The site on this STAS domain-containing protein poses a mixed chemical problem. Several arginines surround a small hydrophobic patch, and neighbouring loops expose their backbone, so a binder must cover nonpolar surface while accommodating charged and polar groups. The binder here is a nanobody, and both chains are numbered sequentially. All structures and effects on binding are computed from predicted models of the interface, not measured.

Target sequence: MRSSVLEVSTSPDGSVVIHPHGSVGPDRAVELQQLIVHTVRRVRPLRLIVDLADVHDLDPINLGSVAAACDLGDDHQVAVFLDNPNGSLARRLTAAGVPTQRVRVQ

Starting nanobody: QVQLQESGGGLVQAGGSLRLSCTTSGFTSSIKTLSWFRQAPGEEREFVGRINVKSGTTRYADSVKGRFTISRDNAKNTFYLQMNSLKTEDTAVYYCAALGKDDYDAYWGQGTQVTVSS

## Candidate 1: positions 50 and 104

The starting design, the initial lead, receives arginine 50 to leucine in CDR2 and tyrosine 104 to lysine in CDR3. Arg50 hydrogen bonds to the backbone of target Arg44, Pro45 and Gln77, while the Tyr104 backbone bonds to target Arg47. In summary, the pair is a large predicted setback. No reliable complex emerges, and the two effects cannot be separated here.

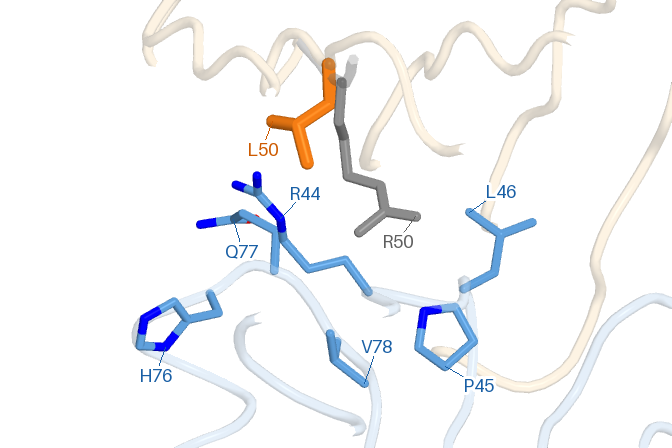
Arginine 50 to leucine beside target Arg44, Pro45 and Gln77, with the old side chain gray, the new one orange and target residues blue. These views use one predicted model apiece and draw its polar contacts as dashes; a bond that most other predictions lack is treated as absent in the text.

## Candidate 2: position 50

Arginine 50 to threonine alone replaces the same backbone-bonding side chain. Compared with the current lead, it is predicted to reduce affinity sharply. Again the binder has no dependable placement, probably because threonine is too short to reach the backbone carbonyls that arginine bridges.

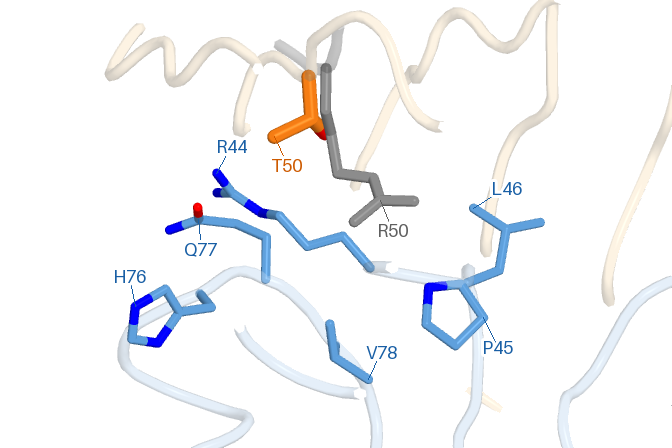
Arginine 50 to threonine beside target Arg44, Pro45 and Gln77.

## Candidate 3: position 99

Leucine 99 to arginine alters a CDR3 residue that only grazes target Leu46, Arg47 and Ala79. Predicted binding is far worse than that of the current lead. No credible pose is available to explain this, although a long cation may fit poorly between hydrophobic residues and target Arg47.

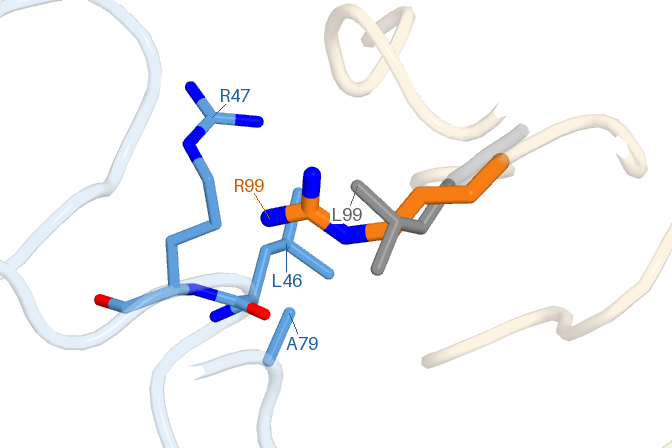
Leucine 99 to arginine, overlaid on the earlier pose, near target Leu46, Arg47 and Ala79.

## Candidate 4: position 106

Alanine 106 to serine adds a hydroxyl where CDR3 lightly touches target Asp13, Leu46 and Arg47. The binder ends up binding better in the model, and this becomes the current lead. Ser106 hydrogen bonds to target Arg47 and the Asp13 backbone, while neighbouring CDR3 packing shifts. The hydroxyl probably helps by reaching polar partners with little added bulk.

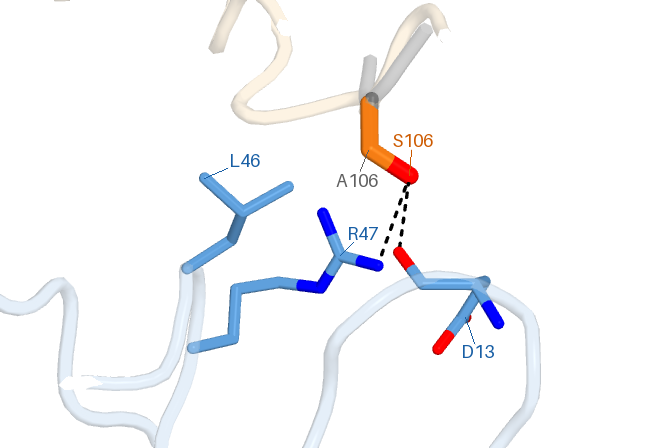
Alanine 106 to serine beside target Asp13, Leu46 and Arg47.

## Candidate 5: positions 33 and 104

Threonine 33 to serine in CDR1 accompanies tyrosine 104 to proline. Thr33 has no consistent target contact, whereas Tyr104 bonds through its backbone to target Arg47 and rests on Ala79 and Phe81. The predicted effect on binding is a large reduction. Ser33 remains unengaged, and Pro104 keeps the backbone bond but lies against Arg47 instead of Ala79 and Phe81. Lost hydrophobic contact or a constrained loop may be responsible, though neither mutation is isolated.

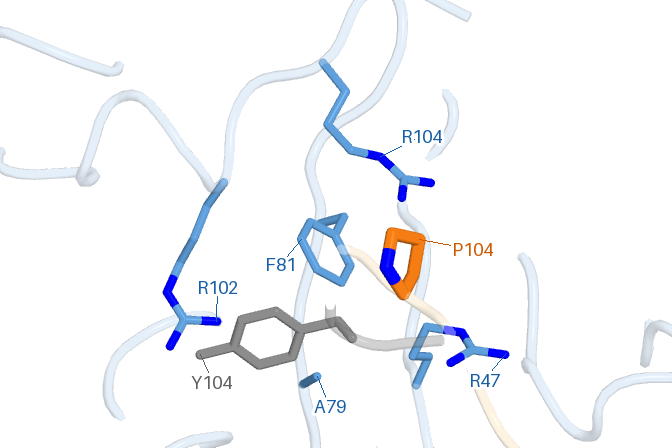
Tyrosine 104 to proline near target Arg47, Ala79 and Phe81.

## Candidate 6: positions 57 and 104

Threonine 57 to leucine, in CDR2, is paired with tyrosine 104 to glutamate. The Thr57 backbone bonds to target Gln77, and Tyr104 contacts target Arg47, Ala79 and Phe81. Engineered into the current lead, the mutations tighten predicted binding, and both are carried forward. Leu57 only brushes Gln77, Glu104 retains the Arg47 bond and Phe81 contact, and the backbone of binder Asp103 gains a bond to Arg47. An acid plausibly suits these arginine-rich surroundings, but the gain belongs to the pair.

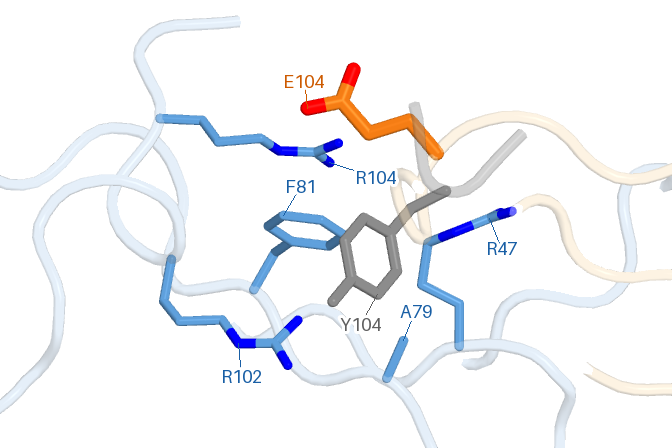
Tyrosine 104 to glutamate near target Arg47, Phe81, Arg102 and Arg104.

## Candidate 7: position 103

Aspartate 103 to glutamate lengthens a CDR3 residue that forms a salt bridge with target Arg102, lies against Ala79 and Phe81, and bonds through its backbone to Arg47. Overall, this is a neutral change in predicted binding, and it is not retained. Glu103 loses the backbone bond but keeps the salt bridge and packing, which appear sufficient.

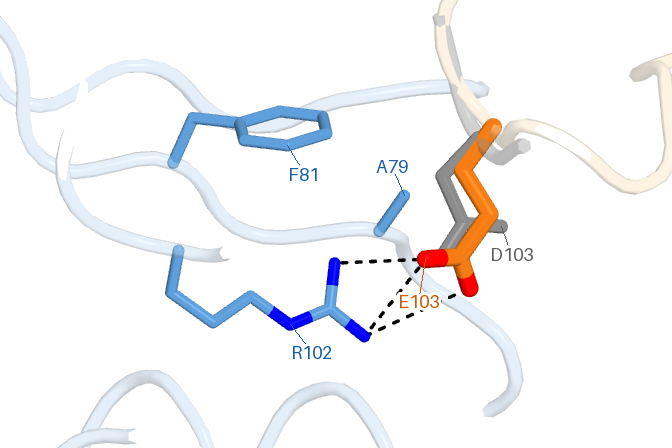
Aspartate 103 to glutamate beside target Ala79, Phe81 and Arg102.

## Candidate 8: position 59

Arginine 59 to aspartate reverses a CDR2 charge lying close to target Arg44. Compared with the current lead, it is predicted to enhance affinity, and it is adopted. Asp59 forms a salt bridge with Arg44, so the likely reason is that attraction replaces repulsion. Binder Thr33 and Asn52 also gain contacts with target Gln77, while binder Arg50 stops packing against it and now sits near the Arg44 charge.

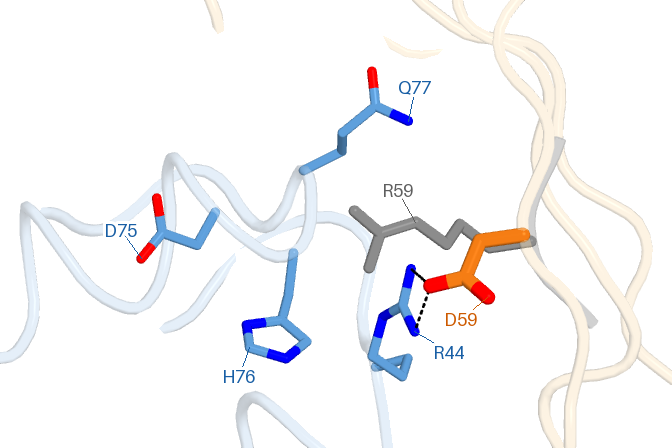
Arginine 59 to aspartate near target Arg44, Asp75, His76 and Gln77.

## Candidate 9: position 57

Leucine 57 to serine shortens a side chain in marginal contact with target Gln77. Modelled binding is on par with that of the current lead, which keeps leucine. Ser57 has no persistent partner, suggesting that this side chain contributes little.

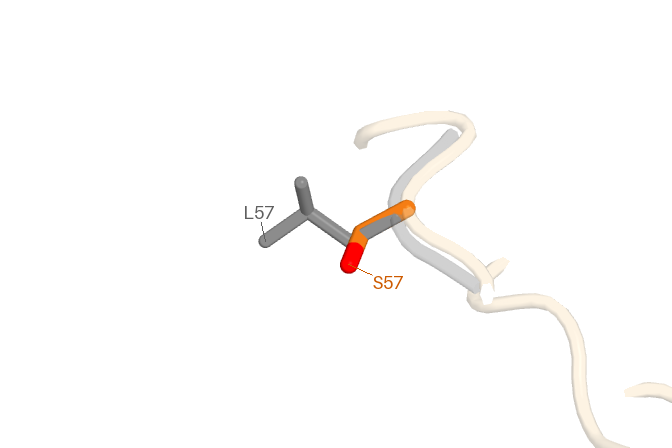
Leucine 57 to serine, with no target residue near enough to be drawn.

## Candidate 10: positions 104 and 105

Glutamate 104 to aspartate is combined with aspartate 105 to tryptophan. In the current lead, Glu104 rests on target Phe81 and forms a salt bridge with target Arg104, while Asp105 skims target Arg47. The binder ends up with far weaker predicted binding. Both new residues merely graze Arg47. Aspartate may be too short to keep the glutamate's contacts, though exchanging an acid for a bulky ring at 105 could also contribute.

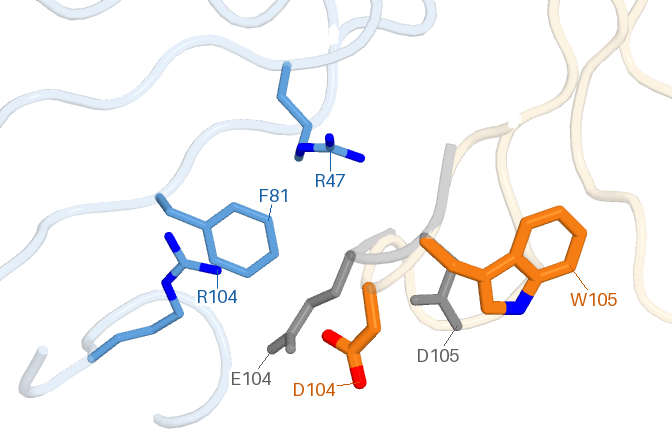
Glutamate 104 to aspartate and aspartate 105 to tryptophan near target Arg47, Phe81 and Arg104.

## Candidate 11: positions 35 and 103

Serine 35 to leucine in CDR1 accompanies aspartate 103 to asparagine. Ser35 lightly touches target Leu46, and Asp103 pairs with target Arg102 alongside its Arg47, Ala79 and Phe81 contacts. What this variant does to computed binding is reduce it greatly. Leu35 packs against Leu46, but Asn103 loses the salt bridge and backbone bond, and binder Arg50 releases the target Arg44 backbone. Lost charge, crowding by leucine or both could explain the result.

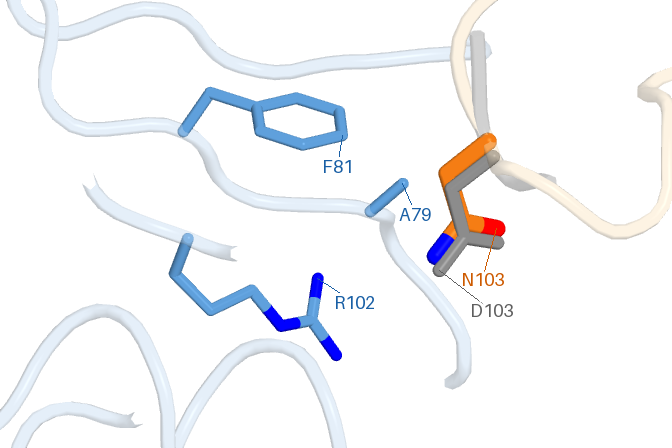
Aspartate 103 to asparagine beside target Ala79, Phe81 and Arg102.

## Candidate 12: position 52

Asparagine 52 to histidine changes a CDR2 residue that hydrogen bonds to and packs against target Gln77. Introduced into the current lead, the mutation preserves predicted binding and is not kept. His52 retains only the packing, and binder Arg50 again leans on Gln77. The hydrogen bond seems dispensable or compensated.

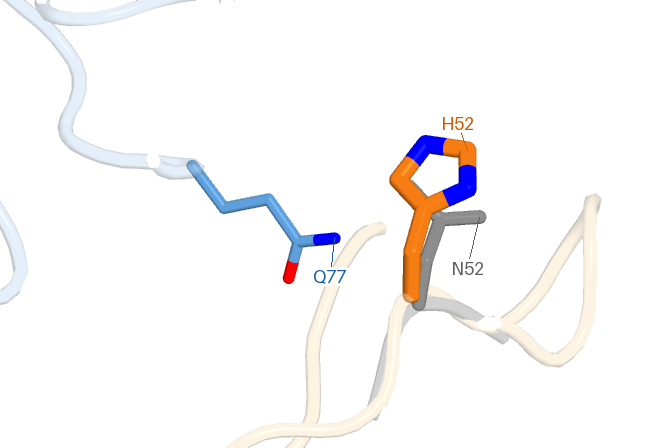
Asparagine 52 to histidine beside target Gln77.

## Candidate 13: positions 50 and 106

Arginine 50 to isoleucine and serine 106 to aspartate both replace partners of the target backbone: Arg50 at Arg44, Pro45 and Gln77, and Ser106 at Asp13. The predicted result is a major setback. Ile50 hardly reaches the target, and binder Phe37 and Ala97 lose their packing against target Leu46. Asp106 contacts Leu46 and forms a salt bridge with target Arg47, but lies near the like-charged Asp13. The new bridge apparently cannot offset these costs.

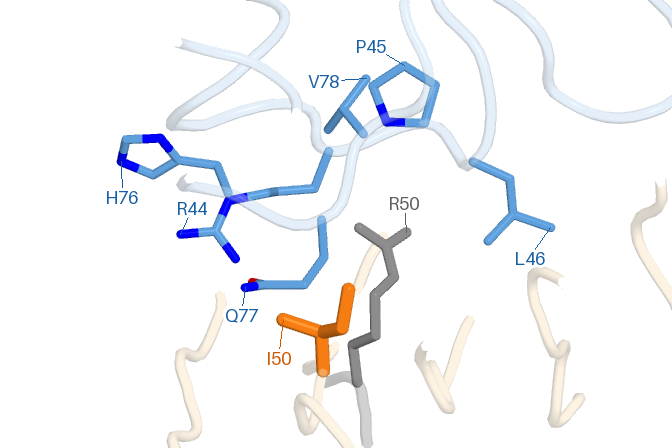
Arginine 50 to isoleucine near target Arg44, Pro45, Leu46 and Gln77.

## Candidate 14: positions 52 and 104

Asparagine 52 to glutamine is paired with glutamate 104 to leucine. Asn52 bonds to target Gln77, and Glu104 engages target Phe81 and Arg104. The pair is predicted to preserve affinity, leaving the current lead unchanged. Gln52 packs against Gln77 without the bond, while Leu104 gives up the salt bridge, stays on Phe81 and bonds through its backbone to target Arg47. Reaching Phe81 may therefore matter more than charge here.

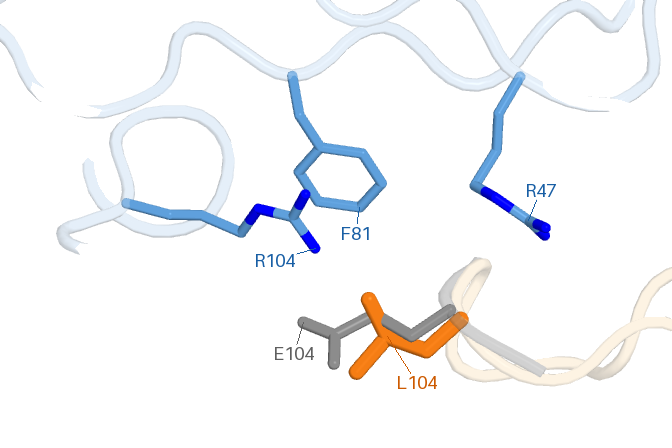
Glutamate 104 to leucine beside target Arg47, Phe81 and Arg104.

## Candidate 15: positions 50 and 106

Arginine 50 to leucine comes with serine 106 to tryptophan. The original residues bond to the target backbone, Arg50 at Arg44, Pro45 and Gln77, and Ser106 at Asp13. Expected binding is far worse than that of the current lead. The complex cannot be modelled with confidence. Losing Arg50 is probably enough, so the effect of tryptophan remains unknown.

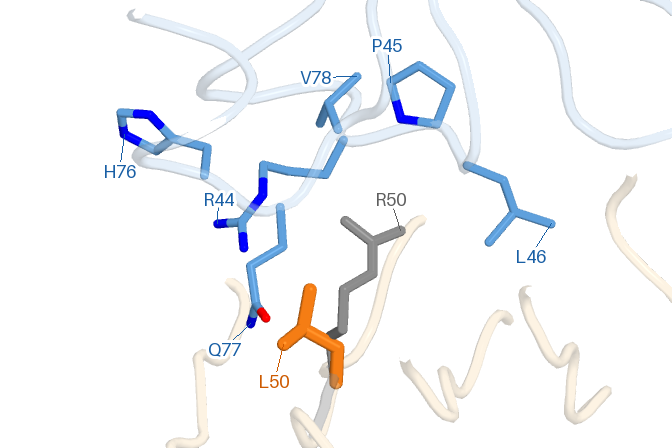
Arginine 50 to leucine, overlaid on the earlier pose, near target Arg44, Pro45 and Gln77.

## Candidate 16: positions 35 and 50

Serine 35 to isoleucine joins arginine 50 to threonine. Ser35 borders target Leu46, and Arg50 bridges the target loops carrying Arg44 and Gln77. The binder ends up binding far worse in the prediction. It adopts a different pose, with both new residues against target Ile61, consistent with Arg50 helping to set the original orientation.

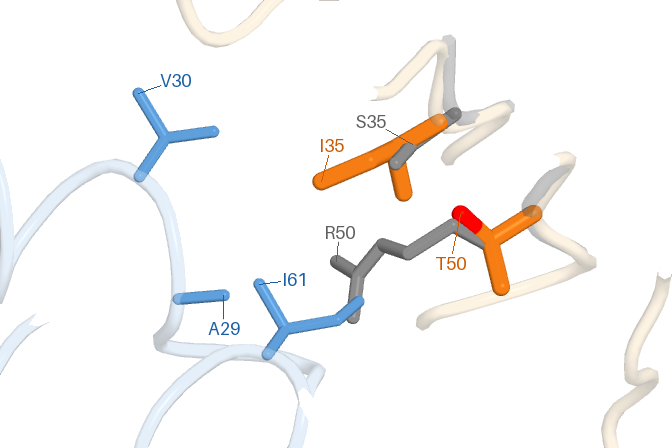
Arginine 50 to threonine and serine 35 to isoleucine near target Ala29, Val30 and Ile61, with the old binder overlaid on the new pose.

## Candidate 17: position 103

Aspartate 103 to phenylalanine replaces the acid that pairs with target Arg102 and contacts Arg47, Ala79 and Phe81. Relative to the current lead, the variant reduces predicted binding. Phe103 keeps the backbone bond to Arg47 and lies against Ala79, Phe81 and Arg102, but this packing apparently does not replace the salt bridge.

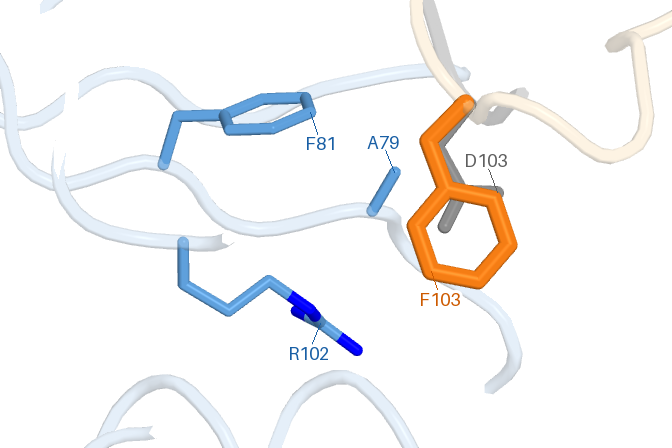
Aspartate 103 to phenylalanine beside target Ala79, Phe81 and Arg102.

## The resulting design

The best design is candidate 8, which carries threonine 57 to leucine, arginine 59 to aspartate, tyrosine 104 to glutamate and alanine 106 to serine. It is predicted to bind far better than the starting nanobody, with a confidently modelled interface.

Final sequence: QVQLQESGGGLVQAGGSLRLSCTTSGFTSSIKTLSWFRQAPGEEREFVGRINVKSGLTDYADSVKGRFTISRDNAKNTFYLQMNSLKTEDTAVYYCAALGKDDEDSYWGQGTQVTVSS

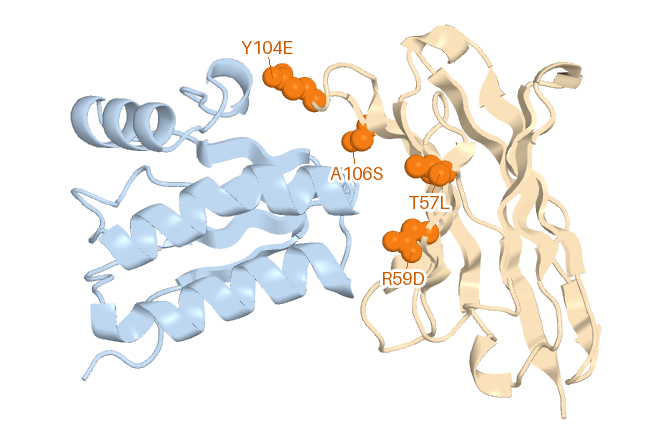
The final complex, with the target pale blue, the binder pale orange and side chains that differ from the start as orange spheres.

The predictions favor acids facing the target's arginines: aspartate at binder position 59 for Arg44, and aspartate or glutamate at 103 for Arg102. They also favor keeping binder Arg50, whose bonds to the target backbone appear to outweigh its positive charge, since every candidate lacking it fares far worse. Serine suits position 106 beside the target Asp13 backbone, and position 104 seems to need a side chain that reaches target Phe81, although it is only ever mutated in pairs.

Binder Phe37, Ala97 and Trp108 cover target Leu46, and binder Phe47 rests on target Arg44, but none of these is varied. Positions 52 and 57 appear tolerant. The predictions argue against replacing Arg50, removing the charge at 103 or placing arginine at 59 or 99, and, less certainly, against proline or aspartate at 104 and bulky residues at 35 or 105.